Researcher: The target is bL21, a protein of the bacterial large ribosomal subunit, from the Terrabacteria group. Its sequence, possibly a single domain, is: MFAIIETGGKQILVKEGQTIFIEKIEGQEGSTVKFDKVLLVGEKIGKPYLEKAYVEGVIQKQGKSKKIIVYRHNAKSTHKRKLGHRQPYTRVEVKKIVG

Our starting design is a 93-residue minibinder: DEEERKIILKILSELAKKIMAAQDEFKKKNKKPRNVQLERRKNKKGEYEFVIGADEDADEDFKKDLHKILEDVKRELKKRGIKRVKKIVVIYD

Structure prediction before any mutation:
């Protein structure tokens, strides 16, 4: 059974037991989080949200990753280099889908 | 517009089912299972992008299956005339 949650301006498809990487949310590693913006559970589709549905997970890690490569031209213009921007993320284990 | 929204969500759900079925097949073969995540994003024009995030060191046959599934979904969207899904990509990390 799948759900679609909305967090960080994105819709993420989740299944119980899955590890997902989402836009950073506040919380300590090991704490429980609740996602109440749920667009779909199984065959049920919200309008846009299923108000009685939610997804619970456990925060596994707060980290940063490189998501954007930016080309920067030096004044000499004959050299190119990439600048990585580390983006905050939260790794979550999906524990329960209710809806 | 509302009907198209529901159709897009259904296609996204079916895409997830196909991806997870492929992943489960590789787990059964005692091959290194890999994390895969499917998300939908919306660009500034209100157009959707489907993004499949997968491990860079995933099995090459699994990567091949992902791209075939993705191409099948592209054909389905084209067949249905759905233009609001602008991009479907796999990102390896």
């Amino acid at each position: 059974m799948f759900a679609i949650i909305e967090t960080g301006g994105k819709q993420i498809l989740v299944k119980e037991g899955q590890t997902i990487f989402i836009e950073k949310i506040e919380g300590q590693e090991g704490s429980t989080v609740k996602f109440d913006k749920v667009l779909l559970v199984g065959e049920k589709i919200g309008k846009p949200y299923l108000e009685k549905a939610y997804v619970e997970g456990v925060i596994q890690k707060q980290g940063k990753s490189k998501k954007i490569i930016v080309y920067r031209h030096n004044a000499k213009s004959t050299h190119k280099r990439k600048l990585g921007h580390r983006q905050p993320y939260t790794r979550v284990e999906v524990k329960k889908i209710v809806g | 517009d509302e009907e198209e929204r529901k159709i897009i969500l259904k296609i996204l759900s079916e895409l997830a089912k196909k991806i997870m079925a492929a992943q489960d097949e590789f787990k059964k073969k005692n091959k290194k299972p890999r994390n895969v995540q499917l998300e939908r994003r919306k660009n500034k024009k209100g157009e959707y992008e489907f993004v499949i995030g997968a491990d860079e060191d995933a099995d090459e046959d699994f990567k091949k299956d992902l791209h075939k599934i993705l191409e099948d979904v592209k054909r389905e969207l084209k067949k249905r005339g759905i233009k609001r899904v602008k991009k479907i990509v796999v990102i390896y990390d």

Where does it sit?

Modeller: Its first helix lies against target Phe2, Leu13 and Ile45, while its first strand pairs with the target strand running from Gln11 to Leu13. All structures and outcomes here are computed predictions, with nothing measured.

Researcher: The first trial is Glu39Arg. Is that bad news for binding?

Modeller: Yes, it is predicted to be very bad news. Glu39, in the binder's first strand, rests against target Ile12; with arginine, no reliable complex emerges. Reversing the charge near target Lys10 may cause repulsion. The starting design stays.

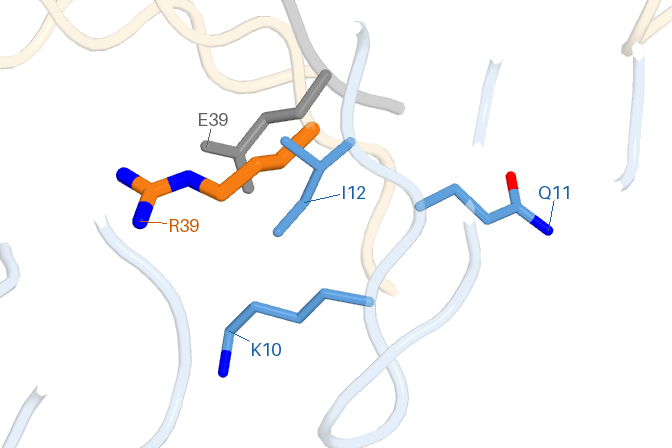
Glu39Arg near target Lys10, Gln11 and Ile12, with the old side chain gray, the new one orange and target residues blue. Dashes in these pictures mark polar contacts in a single prediction; the text follows the consensus of the predictions, so the two can differ.

Researcher: What does Leu9Lys do to the interaction?

Modeller: It is predicted to loosen it, and is dropped. Leu9, in the first helix, grazes target Ile4, Leu39, Leu40 and Ile45. Lysine hydrogen-bonds to the backbone of target Gly46 and Pro48, but binder Arg5, Lys6 and Lys10 lose contacts. A charge probably suits this greasy patch poorly.

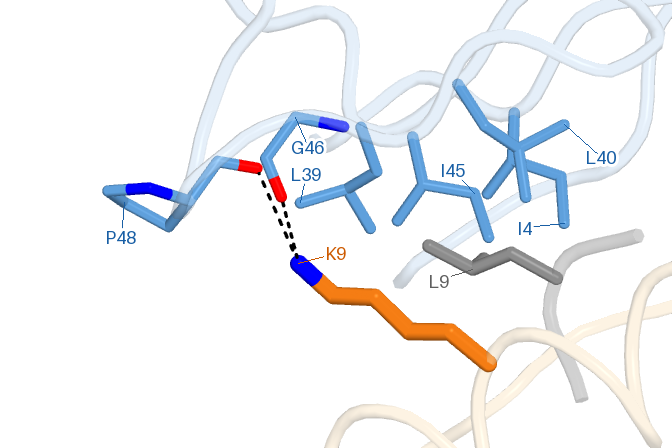
Leu9Lys with target Ile4, Leu39, Leu40, Ile45, Gly46 and Pro48.

Researcher: What is the expected outcome of Leu12Phe?

Modeller: Probably improved binding, making this the running best. On the same helix, leucine touches target Leu13, whereas phenylalanine also reaches Ile4. The binder shifts, settling its Leu9 against target Ile4 and Leu40. The larger ring seems to fill the hydrophobic surface better.

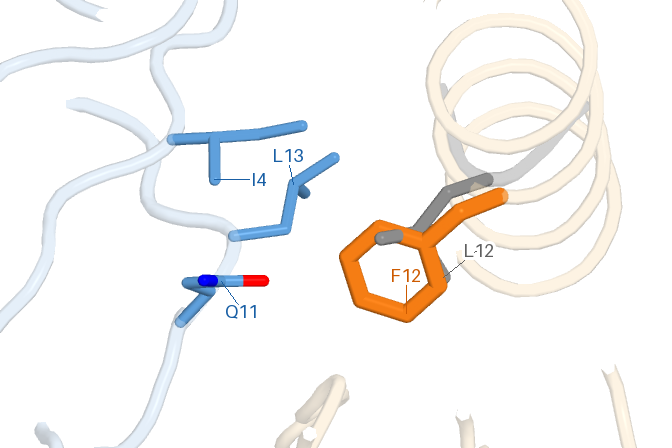
Leu12Phe with target Ile4, Gln11 and Leu13.

Researcher: How would you categorise Leu9Val?

Modeller: Strongly affinity-reducing in the prediction, so Leu9 stays. Valine keeps target Leu40 but loses Ile4, and the binder's first strand lets go of target Ile68. Being hydrophobic is apparently insufficient without leucine's reach.

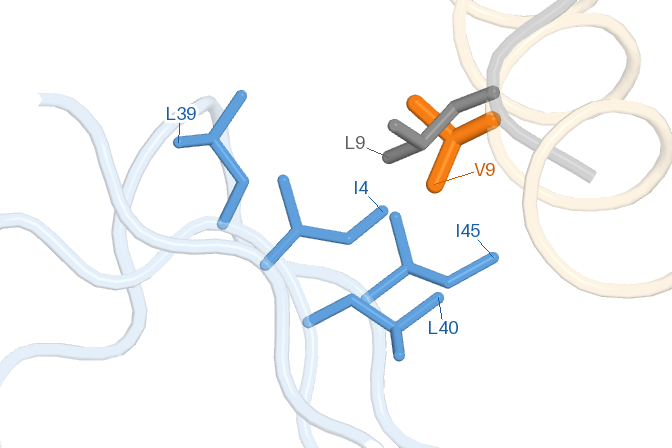
Leu9Val with target Ile4, Leu39, Leu40 and Ile45.

Researcher: Which label fits Lys10Gln, Asp24Asn, Glu39Arg and Ile91Ser together?

Modeller: Highly detrimental to predicted binding, and none is kept. Asn24 loses the salt bridge to target Lys15, Arg39 loses target Ile68, and Ser91 gives up target Lys67 and Tyr71. Gln10 still meets target Ile45. Glu39Arg is suspect from its earlier trial, but the others may contribute.

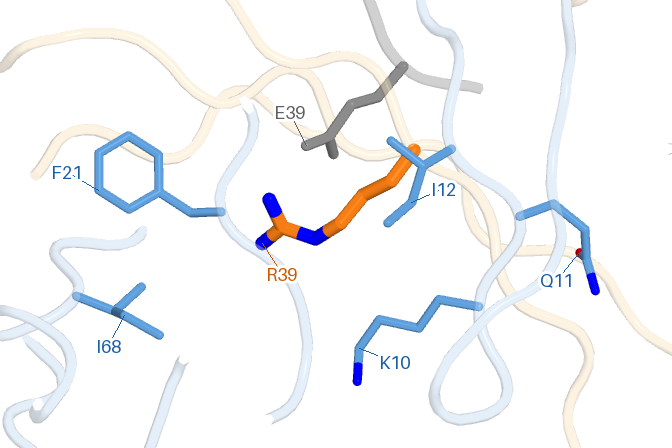
Glu39Arg with target Lys10, Gln11, Ile12, Phe21 and Ile68.

Researcher: What is the verdict on Arg40Met, Lys42Thr, Glu49Trp and Lys64Arg?

Modeller: Tighter, as modelled, and all four enter the running best. Met40 keeps the backbone pairing with target Gln11, trading a side-chain hydrogen bond for packing against target Ile4. In the second strand, Trp49 leaves glutamate's partner, target Tyr71, to lie against His73 and hydrogen-bond to its backbone. Thr42 and Arg64 make little or no contact. Added nonpolar surface may help, though no mutation can be credited alone.

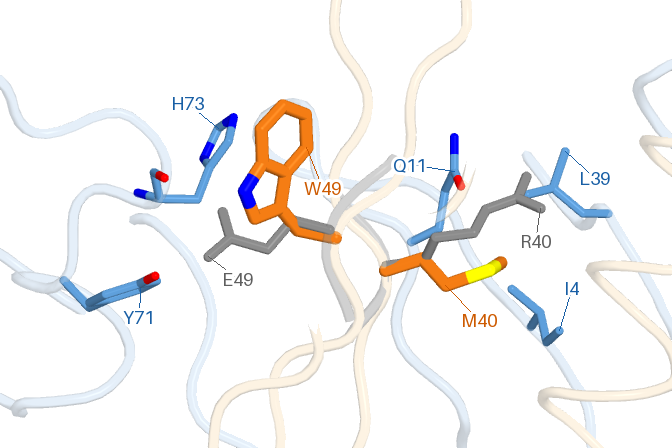
Arg40Met and Glu49Trp with target Ile4, Gln11, Leu39, Tyr71 and His73.

Researcher: Are Gln37Leu, Glu39Tyr, Tyr92Trp and Asp93Trp bad news?

Modeller: Yes, predicted binding falls sharply, and they are discarded. Leu37 cannot make glutamine's hydrogen bond to the target Phe21 backbone, Tyr39 leaves target Ile12 and Ile68 for Lys10, and Trp93 loses the salt bridge to target Lys66. Trp92 finds new backbone pairing with target Ile69, but the binder shifts and its helix loses contacts.

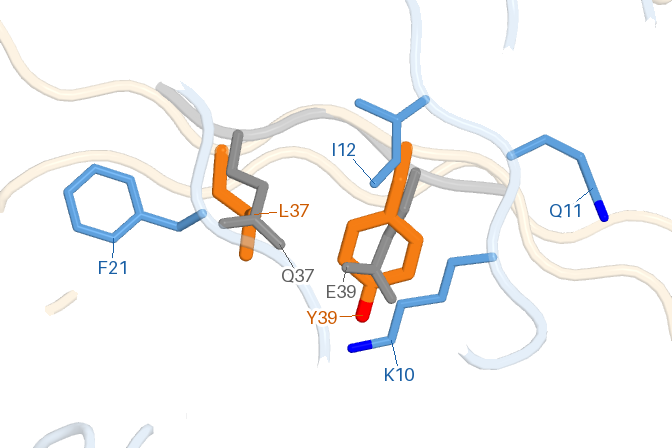
Gln37Leu and Glu39Tyr with target Lys10, Gln11, Ile12 and Phe21, the old binder overlaid on the new pose.

Researcher: What does Ser13Phe do to the interaction?

Modeller: Nothing notable is predicted, so it is not adopted. The helix's serine only skims the target, while phenylalanine presses against target Phe2, Leu13 and Leu40. However, binder Ala16 and Met40 lose packing and Lys17 loses its salt bridge to target Glu43, perhaps cancelling the gain.

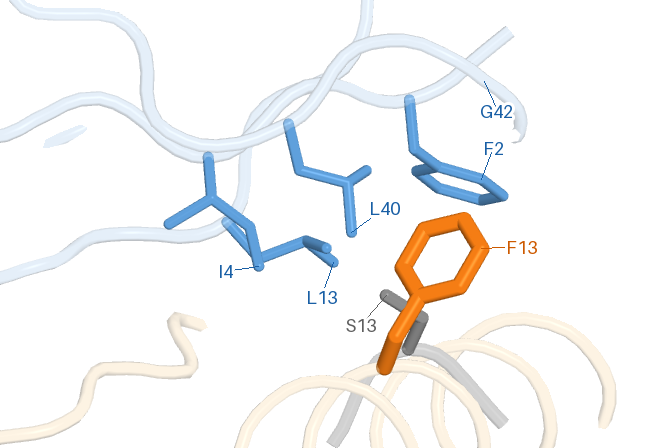
Ser13Phe with target Phe2, Ile4, Leu13, Leu40 and Gly42.

Researcher: What do you expect from Glu2Ile, Phe12Met, Glu39Pro and Arg41Asn?

Modeller: Probably greatly diminished binding, so the running best stands. No dependable pose remains to show new contacts. The set removes the ring against target Ile4 and Leu13 and the arginine bonding to the backbone of target Ile68 and Tyr71. Proline may also distort the pairing strand.

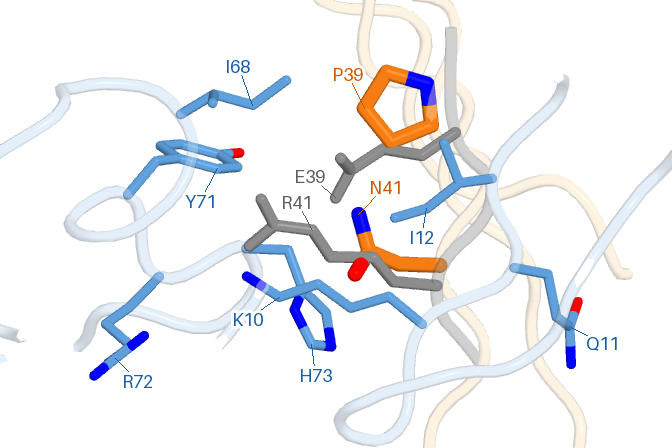
Arg41Asn and Glu39Pro overlaid on the earlier pose, with target Lys10 to Ile12, Ile68 and Tyr71 to His73.

Researcher: How would you categorise Glu2Gln, Met40Ile, Arg41Ala and Tyr48Gln?

Modeller: Affinity-neutral by prediction, and not retained. Ile40 preserves the backbone pairing with target Gln11, and binder positions 2 and 48 are peripheral. Ala41 loses all of arginine's contacts, but binder Glu39 gains a salt bridge to target Lys10, which may compensate.

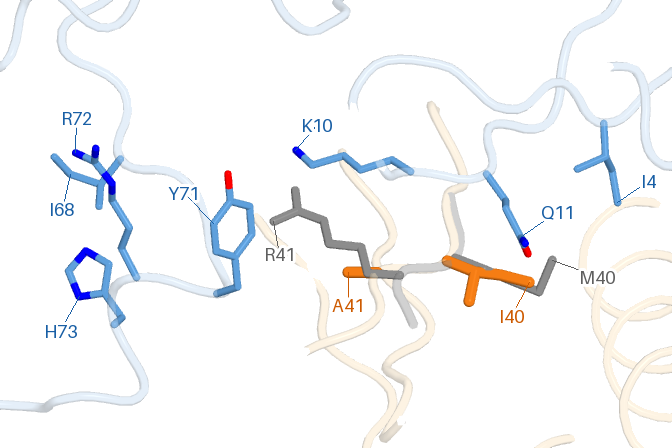
Arg41Ala and Met40Ile with target Ile4, Lys10, Gln11, Ile68 and Tyr71 to His73.

Researcher: Which label fits Glu2Ala?

Modeller: Neutral for predicted binding, leaving the running best unchanged. Glu2, at the helix's start, only brushes target Gly46 and Lys47, so alanine has little to lose.

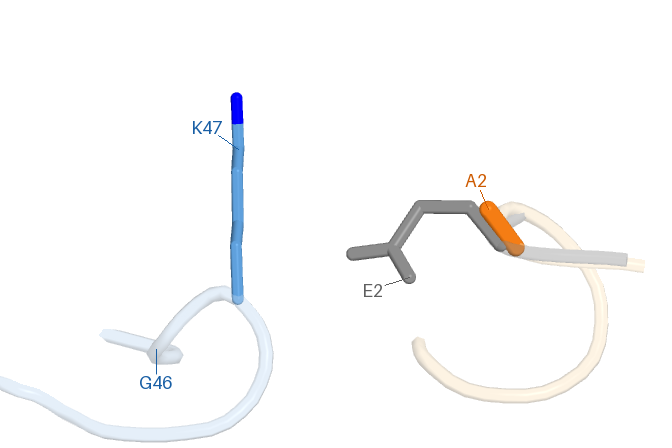
Glu2Ala with target Gly46 and Lys47.

Researcher: What is the verdict on Ser13Phe, Ala16Gly, Lys29Ala and Leu38Val?

Modeller: Tighter in the prediction, giving a new running best. Phe13 now covers target Phe2, Ala3, Ile4, Leu13 and Leu40, and binder Leu9 regains packing against target Ile4 and Leu40. Gly16 largely withdraws, Val38 keeps the backbone pairing with target Leu13, and Ala29 makes no lasting contact. Since Ser13Phe alone is neutral, smaller neighbours may be making room for its ring.

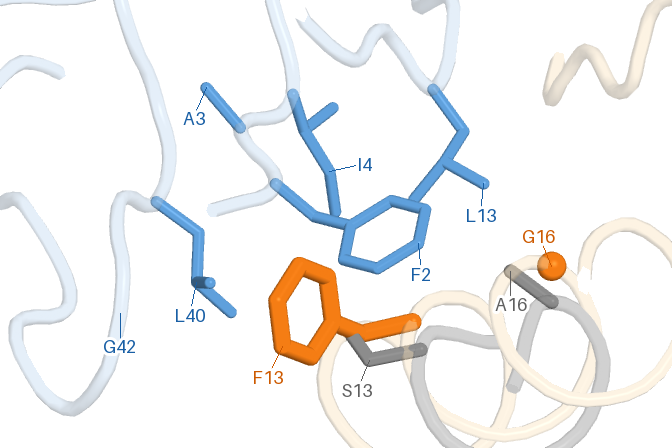
Ser13Phe and Ala16Gly with target Phe2, Ala3, Ile4, Leu13, Leu40 and Gly42.

Researcher: Are Leu9Phe, Gln37Gly, Met40Lys and Asp93Glu bad news?

Modeller: Yes, a large loss is predicted, and they are set aside. Phe9 keeps leucine's partners and Lys40 still pairs with target Gln11. But Gly37 abandons target Ile12, Ile20, Phe21 and Ile68, Glu93 loses the salt bridge to target Lys66, and the binder shifts. Losing glutamine's anchoring is a plausible cause.

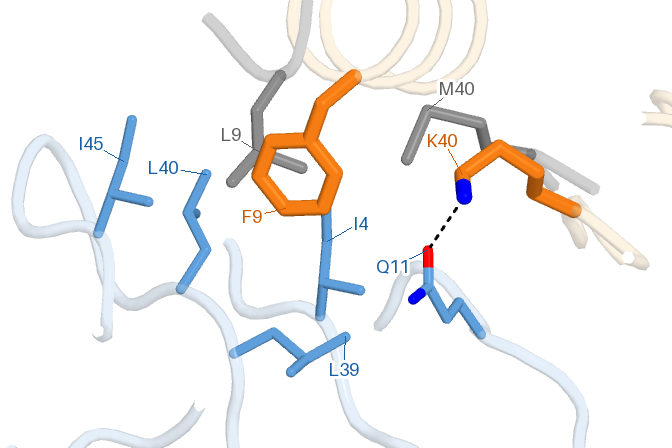
Leu9Phe and Met40Lys with target Ile4, Gln11, Leu39, Leu40 and Ile45.

Researcher: What do Lys10Arg, Trp49Asp, Val51Ile and Val89Met do to the interaction?

Modeller: It is predicted to hold about level, and none is carried forward. Arg10 swaps packing against target Ile45 for hydrogen bonds to the backbone of Gly42 and Glu43. The other three lose their hold on target Ile68, Tyr71 and His73, suggesting those contacts are replaceable.

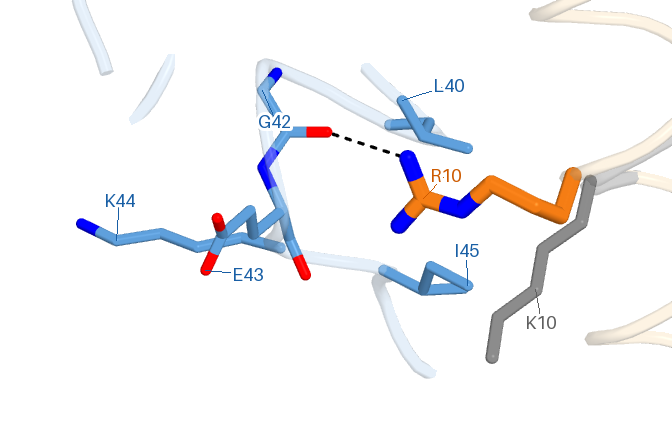
Lys10Arg with target Leu40 and Gly42 to Ile45.

Researcher: What is the expected outcome of Asp1Ser, Val89Met, Tyr92Phe and Asp93Asn?

Modeller: Probably unchanged binding, so the running best remains. Binder position 1 has no steady contact either way. The third strand lets go of target Lys66 and loses contacts with Lys67 and Tyr71, salt bridge included. The contacts don't explain why this costs so little.

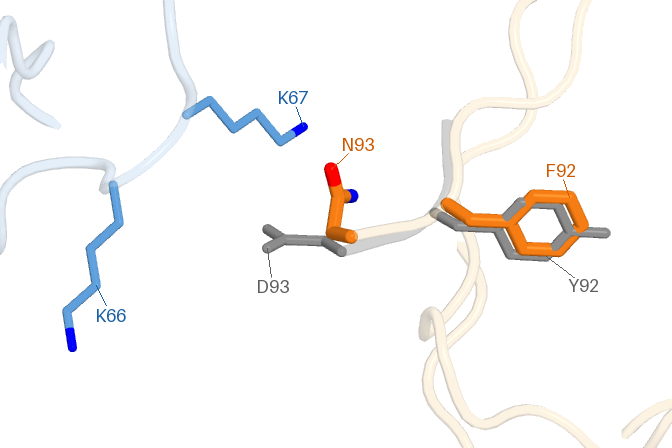
Asp93Asn and Tyr92Phe with target Lys66 and Lys67.

Researcher: How would you categorise Leu9Asp, Asp24Gln, Val38Phe and Glu39Phe?

Modeller: Strongly affinity-reducing, as computed, and not kept. Asp9 leaves target Ile4, Leu39 and Leu40, and Gln24 loses the salt bridge to target Lys15. Phe38 and Phe39 retain their predecessors' contacts. A charge facing the hydrophobic patch is a likely culprit, though it is not isolated here.

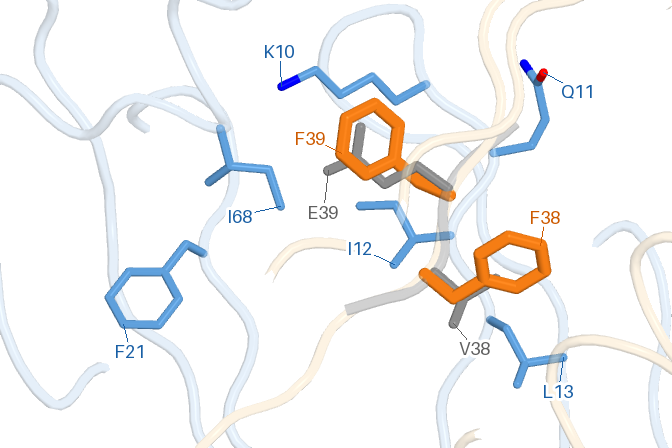
Glu39Phe and Val38Phe with target Lys10 to Leu13, Phe21 and Ile68.

Researcher: Which design is best overall?

Modeller: The one carrying Leu12Phe, Ser13Phe, Ala16Gly, Lys29Ala, Leu38Val, Arg40Met, Lys42Thr, Glu49Trp and Lys64Arg. It is predicted to bind far better than the start, with a confidently modelled interface.

Its sequence is: DEEERKIILKIFFELGKKIMAAQDEFKKANKKPRNVQVEMRTNKKGEYWFVIGADEDADEDFKRDLHKILEDVKRELKKRGIKRVKKIVVIYD

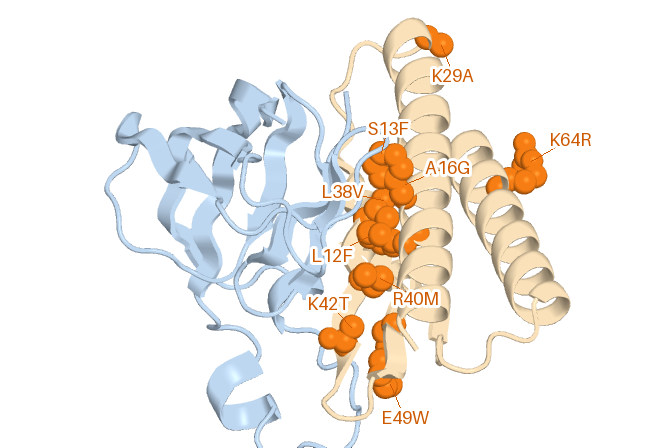
The final complex, with the target pale blue, the binder pale orange and side chains differing from the start as orange spheres.

Researcher: So what does this target want from a binder?

Modeller: The predictions favor a hydrophobic helix face over target Phe2, Ile4, Leu13 and Leu40: leucine at binder position 9, phenylalanine at 12, and phenylalanine at 13 when accompanied by smaller neighbours. They also favor backbone pairing from binder positions 38 and 40 to target Leu13 and Gln11, where the side chains can vary. Glu39 is worth keeping near target Lys10, as is Gln37 against target Phe21, although Gln37 is only ever changed alongside other residues. Contacts from binder positions 41, 49, 51, 89, 92 and 93 appear more negotiable. The predictions argue against a charged or shorter side chain at binder position 9, and against arginine at 39.